# Tuning a nanobody against a DUF1797 family protein

The starting design is a 126-residue nanobody that rests its three binding loops against a DUF1797 family protein from Limosilactobacillus reuteri. All structures and binding effects here are computed estimates, and only experiments could confirm them.

Target sequence: MTEAELVVIIIRLIAMQNDDSRDRQKLTFEKFGIPLCYVTYIHSMEEFIFVRYRPYERFRFDDIDLVAIEVF

Starting nanobody: DVQLVESGGGLVQAGGSLRLSCAASGFTFSDSWMYWGRQAPGKGREWVSGIFGSRGNTAYASSVKGRFTISRDNAKNTLYLQMNNLKPEDTALYYCVKEAEQRDSRGRYKYLGDYWGQGTQVTVSS

Numbering runs sequentially along each chain, without an antibody scheme. In the binder's CDR1, Trp33 lies against target Met45, Glu47, Ile49 and Arg60. In CDR2, Phe52 and Asn57 cover target Met45, while Arg55 pairs with target Glu46.

CDR3 follows a target strand, with Tyr109 and Tyr111 making backbone hydrogen bonds to target Arg60 and Arg58. Binder Glu99, Glu101 and Lys110 form salt bridges with target Arg58, Arg60 and Glu57, respectively, and binder Arg106 and Arg108 share target Glu70.

Each step changes the best binder so far, called the reference, and is compared with it.

## CDR3 and the target strand

Problem: Is the A59S/R108I variant a weaker or stronger partner for the target?

Solution: Weaker, the prediction suggests. In the reference, binder Ala59 only grazes target Ser44, whereas Arg108 lies on target Phe59 and Phe61 and pairs with Glu70. The variant has no reliable placement. Isoleucine cannot form that salt bridge, a plausible cost, but the two changes are not separated.

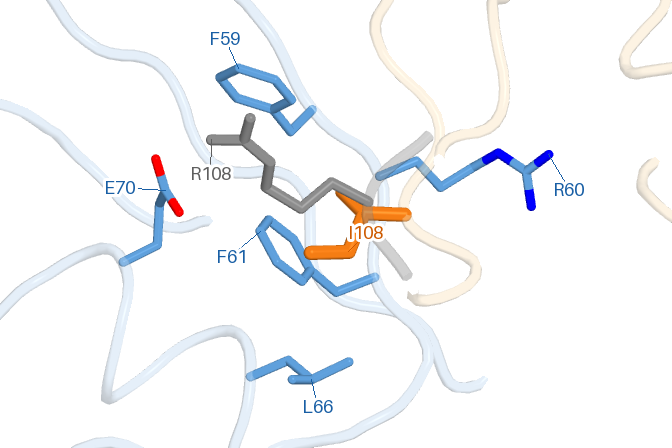
R108I is shown with the old side chain in gray, the new one in orange, and target residues including Phe59, Phe61 and Glu70 in blue. These views use one predicted model apiece and draw its polar contacts as dashes; only those that persist from model to model count as bonds in the text.

Problem: Is the Y109G variant going to bind the target worse?

Solution: Yes, it is predicted to bind far worse. Binder Tyr109 rests against target Arg60 and bonds to its backbone; with glycine, the binding position becomes uncertain. Glycine could still make a backbone bond, so the likely trouble is losing the side chain altogether and loosening the loop.

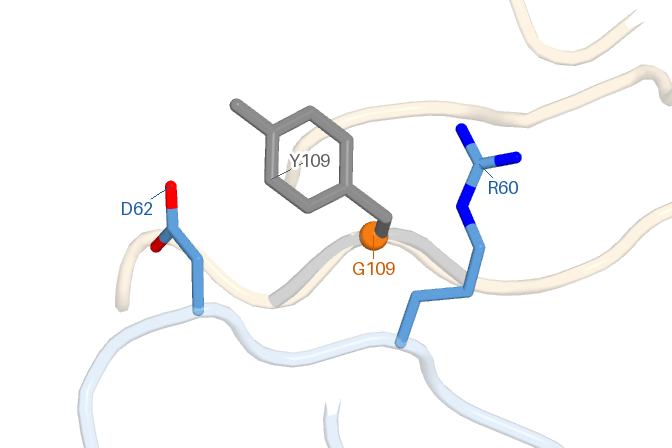
Y109G is shown beside target Arg60 and Asp62.

Problem: True or false: N57L/E99R/K110Y/Y111L would cost the binder some of its binding.

Solution: True, and the computed loss is large. In the reference, binder Asn57 bonds to the backbone of target Ser44, Glu99 and Lys110 pair with target Arg58 and Glu57, and Tyr111 lies against target Arg58. The variant cannot be placed with confidence. Reversing one paired charge and removing another may contribute, though no single change can be blamed.

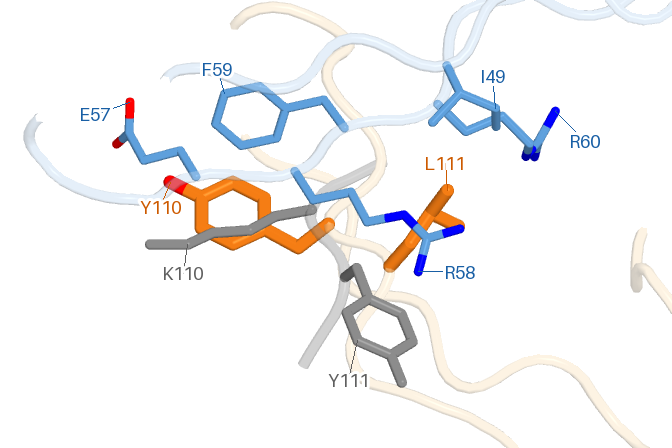
Y111L and K110Y appear with target Glu57, Arg58, Phe59 and Arg60.

## Around target Met45, Glu47 and Arg60

Problem: For binding to the target, is F52N/E101Y an upgrade or a downgrade?

Solution: A predicted upgrade, and it becomes the reference. Binder Phe52 only leans on target Met45; Asn52 keeps that contact and adds hydrogen bonds to the Met45 backbone and target Glu47. Binder Tyr101 replaces a salt bridge to target Arg60 with a hydrogen bond and packing.

Nearby, binder Trp33 leaves target Met45 and bonds to Glu47, while binder Glu99 switches from target Arg58 to Arg60. The richer hydrogen bonding may explain the gain, which belongs to the pair of changes.

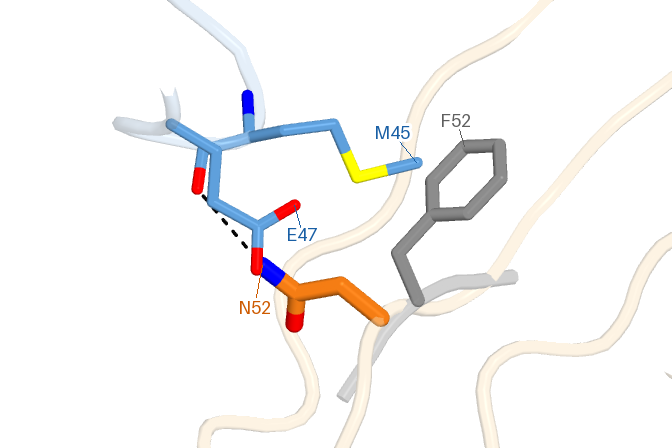
F52N is shown with target Met45 and Glu47.

Problem: Tell me whether R55N/K110D leaves the nanobody binding better or worse than the reference.

Solution: Far worse, as modelled. Binder Arg55 and Lys110 form salt bridges with target Glu46 and Glu57, and the variant, lacking both positive charges, has no dependable pose. Aspartate facing target Glu57 could also add repulsion.

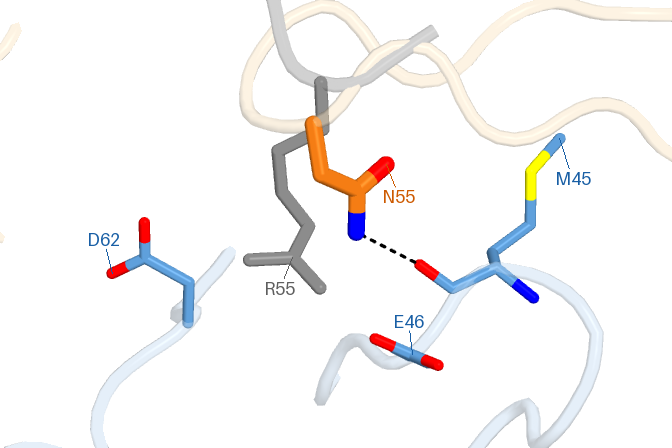
R55N is shown near target Met45, Glu46 and Asp62.

Problem: Should I expect R55L/Y101F to boost binding?

Solution: No, expect a decline. Binder Leu55 loses the salt bridge to target Glu46 and finds no lasting contact. Phe101 still lies on target Arg60 but lacks tyrosine's hydroxyl, and the hydrogen bond disappears. Binder Glu99 regains target Arg58, apparently too little to offset these polar losses.

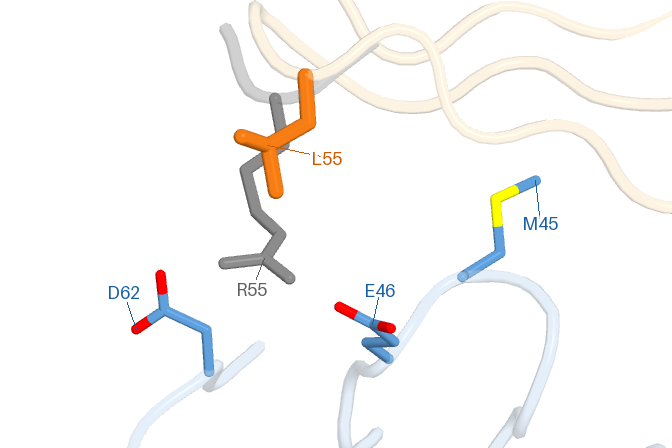
R55L appears with target Met45, Glu46 and Asp62.

Problem: Is the I51V variant a weaker or stronger partner?

Solution: Apparently neither, by prediction, so the reference keeps Ile51. Both side chains only brush target Met45. A few polar contacts appear elsewhere, including one from binder Ser54 to target Glu47, without a discernible benefit.

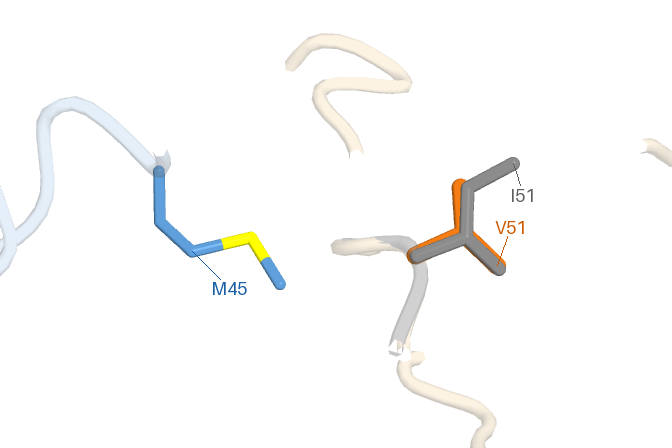
I51V is shown beside target Met45.

Problem: Is the Y109L variant going to bind the target worse?

Solution: No, it is predicted to bind better and becomes the reference. Binder Tyr109 by now offers only its backbone bond to target Arg60, which leucine preserves. Elsewhere, binder Ser54 bonds to target Glu47, Asn57 bonds to the target Met45 backbone, and Arg108 moves near the like-charged target Arg52. The local contacts do not explain the gain; leucine may support the loop's shape in a way glycine cannot.

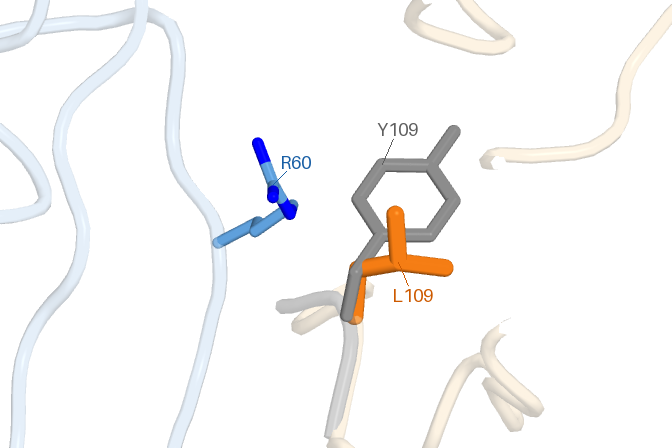
Y109L is shown with target Arg60.

## The patches at target Phe61 and Met45

Problem: True or false: R108K would cost the binder some binding.

Solution: True, predicted binding falls. Binder Lys108 retains the packing against target Phe59 and Phe61 and the salt bridge to Glu70, and even avoids target Arg52. The contacts therefore offer no clear cause. Arginine's broad, flat charged group may fit this aromatic and acidic patch better.

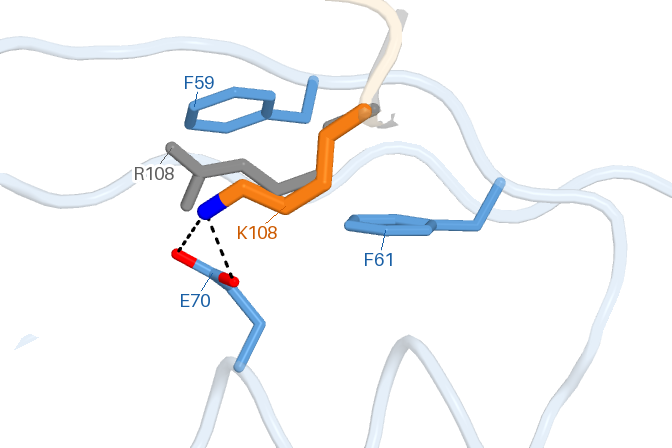
R108K appears with target Phe59, Phe61 and Glu70.

Problem: Is A59L an upgrade or a downgrade for binding?

Solution: A large computed downgrade. Binder Ala59 touches target Met45, and leucine also reaches target Ile42. However, binder Asn52 and Ser54 both lose their hydrogen bonds to target Glu47. The added bulk probably shifts CDR2 away from its polar partner.

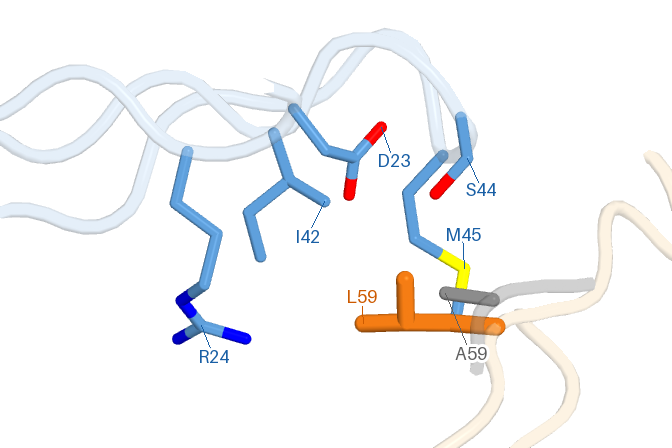
A59L is shown among target Asp23, Arg24, Ile42, Ser44 and Met45.

Problem: Tell me whether N52K/N57K/Y101L/R108K leaves binding better or worse.

Solution: Far worse in the prediction, with no trustworthy placement. The changes remove binder Asn52 and Asn57, which between them bond to target Ser44, Met45 and Glu47, and Tyr101, which bonds to target Arg60. Long lysines may fit poorly where short asparagines approach the target backbone, and R108K is already unfavorable alone.

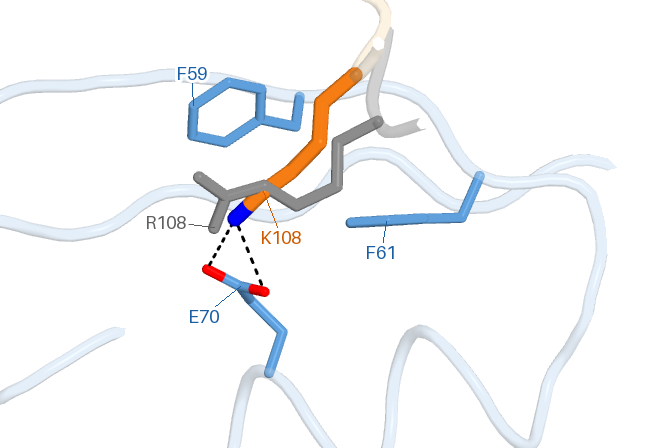
R108K, one change in this step, is shown with target Phe59, Phe61 and Glu70.

Problem: Should I expect R108Y/Y111H to boost binding?

Solution: No, a decline is expected. Binder Tyr108 keeps the aromatic packing and reaches target Leu66, but gives up the salt bridge to target Glu70. His111 preserves tyrosine's contacts with target Arg58, while binder Ser54 loses its bond to target Glu47. Extra packing seems a poor substitute for the charge pair, although His111 may share the cost.

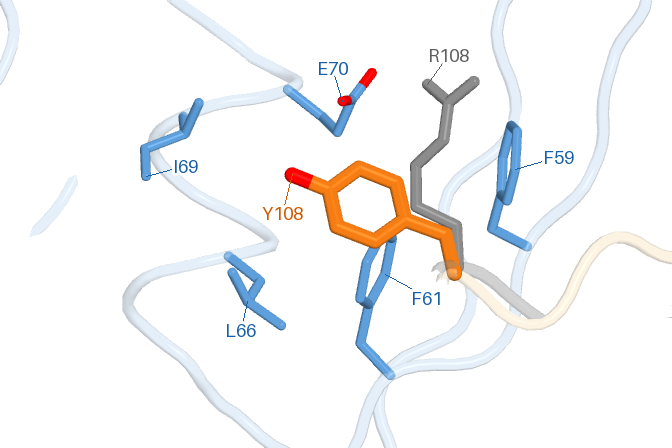
R108Y appears with target Phe59, Phe61, Leu66, Ile69 and Glu70.

## CDR3 and the surroundings of target Arg58

Problem: Is the A100D variant a weaker or stronger partner?

Solution: Neither, judging by the computation, so Ala100 stays. Neither alanine nor aspartate at this binder position keeps in touch with the target, which probably explains why the added charge matters so little.

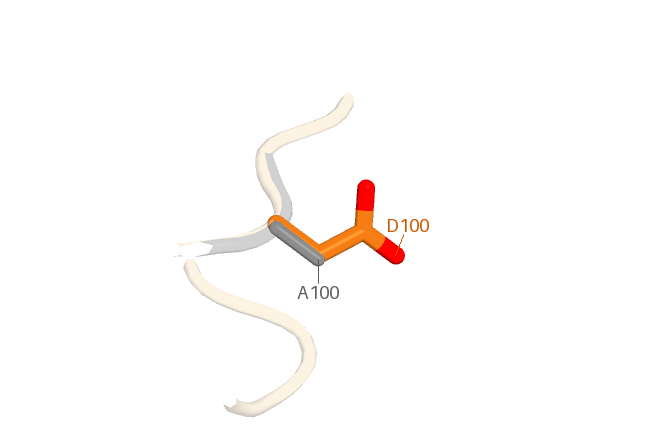
A100D is shown with no target residue close enough to draw.

Problem: Is the Y111K variant going to bind the target worse?

Solution: Yes, it is modelled as worse. Binder Lys111 retains the backbone bond and packing with target Arg58, but puts a positive charge beside that arginine. Repulsion is the likely cost of replacing the neutral ring.

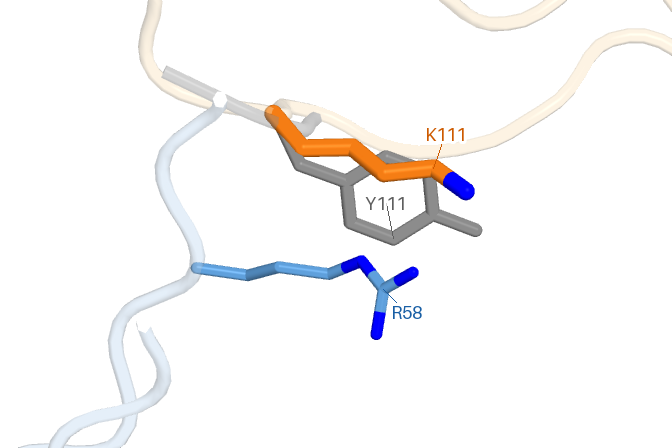
Y111K is shown beside target Arg58.

Problem: True or false: R55V/T58F/R108G/Y111F would cost the binder some binding.

Solution: True, a large loss is predicted. Binder Gly108 gives up arginine's packing and its salt bridge to target Glu70. Binder positions 55 and 58 have little or no target contact before or after, and Phe111 holds target Arg58 as tyrosine does.

Despite some new CDR3 contacts, binder Trp33 and Ser54 lose their bonds to target Glu47, and Asn52 loses its bond to target Met45. R108G is a plausible contributor, but the disruption spans all three loops.

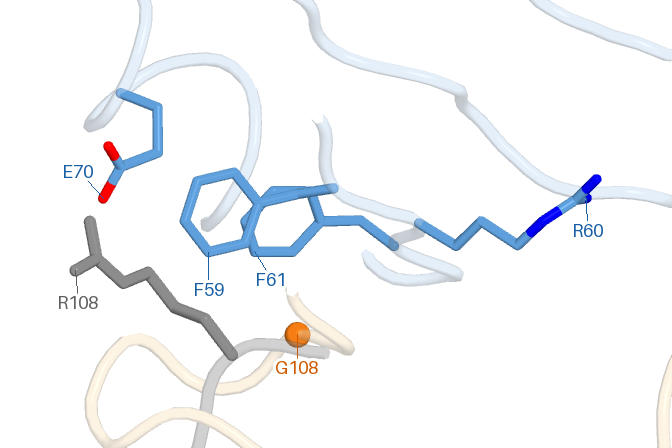
R108G appears with target Phe59, Arg60, Phe61 and Glu70.

## CDR2 and CDR3 across the interface

Problem: Is G53P/S54G/N57D/A59S an upgrade or a downgrade for binding?

Solution: An upgrade by prediction, and all four changes enter the reference. Binder Ser59 trades alanine's packing on target Met45 for a hydrogen bond to target Asp23. Binder Asp57 still touches target Met45 but loses asparagine's bonds to the target backbone. Gly54 drops the bond to target Glu47, and Pro53, like the glycine it replaces, has no lasting contact.

Binder Trp47 now meets target Arg24 and binder Thr58 makes a backbone bond to target Ser44, while Asn52 loses its bond to target Met45. CDR2 may be settling into a different shape, with no one change shown to be responsible.

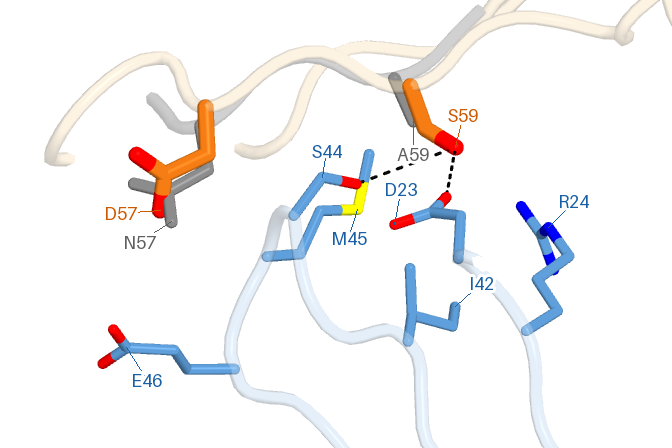
A59S and N57D are shown with target residues including Asp23, Arg24, Ser44 and Met45.

Problem: Tell me whether I51W/D57A/D104W/Y111E leaves binding better or worse.

Solution: Far worse, as computed, and the pose is uncertain. Binder Ile51 and Asp104 only skim the target, Asp57 rests on target Met45, and Tyr111 lies along target Arg58. Glutamate might seem a natural partner for that arginine, but losing the ring while adding two bulky tryptophans may disturb the loops.

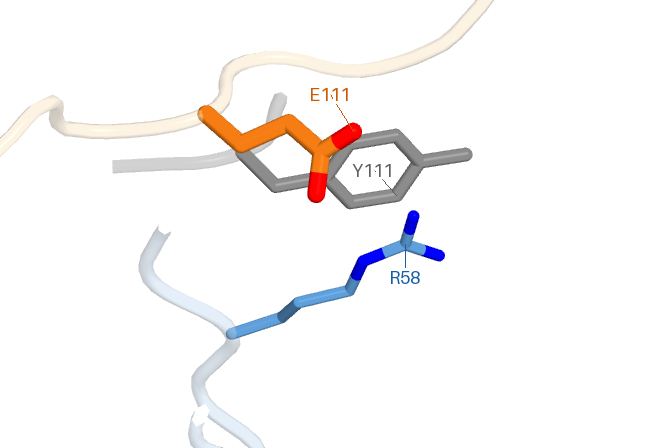
Y111E is shown near target Arg58, with the variant laid onto the reference's pose.

Problem: Should I expect G50L/R55N/E99D/K110Y to boost binding?

Solution: No, expect a steep decline. No convincing placement emerges. The changes remove the binder charges that pair with target Glu46 and Glu57, shorten the acid that bridges target Arg58 and Arg60, and add bulk where binder Gly50 grazes target Met45. Any of these could contribute.

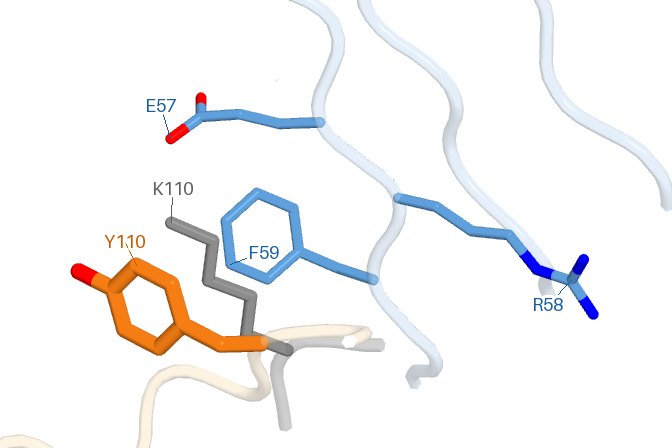
K110Y is shown near target Glu57, Arg58 and Phe59, with the variant laid onto the reference's pose.

## The whole interface

The best design overall carries F52N/G53P/S54G/N57D/A59S/E101Y/Y109L. It is predicted to bind far better than the start, with moderate confidence in its modelled interface.

Final nanobody: DVQLVESGGGLVQAGGSLRLSCAASGFTFSDSWMYWGRQAPGKGREWVSGINPGRGDTSYASSVKGRFTISRDNAKNTLYLQMNNLKPEDTALYYCVKEAYQRDSRGRLKYLGDYWGQGTQVTVSS

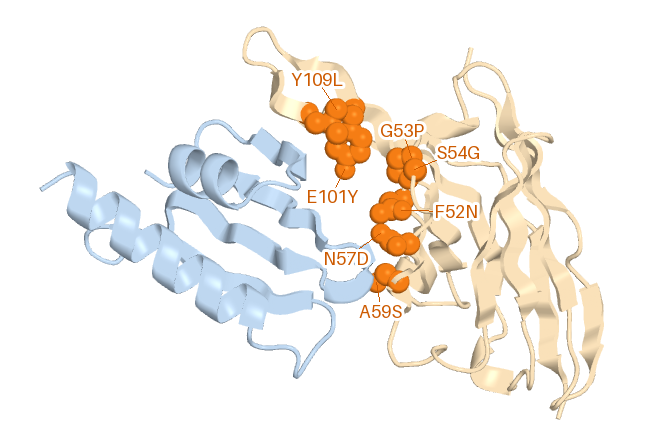
The whole final complex shows the target in pale blue and the binder in pale orange, with side chains that differ from the start as orange spheres.

The predictions favor a CDR3 that pairs its backbone with target Arg58 and Arg60, using leucine at binder position 109 and a neutral ring such as tyrosine at 111. Arginine suits position 108, where it combines packing on target Phe59 and Phe61 with a salt bridge to Glu70. The favored design also keeps binder Arg55, Glu99, Arg106 and Lys110 opposite complementary charges, though none is tested alone.

Around target Met45 and Glu47, the predictions favor binder Trp33 alongside compact, polar CDR2 side chains. Binder Asn52 is favored together with Tyr101, which bonds to target Arg60, and Ser59 together with Pro53, Gly54 and Asp57. On the binder, the changes to avoid are glycine at 109, a bulky residue such as leucine at 59, lysine at 108 or 111, and combinations that strip away the charges facing the target's glutamates.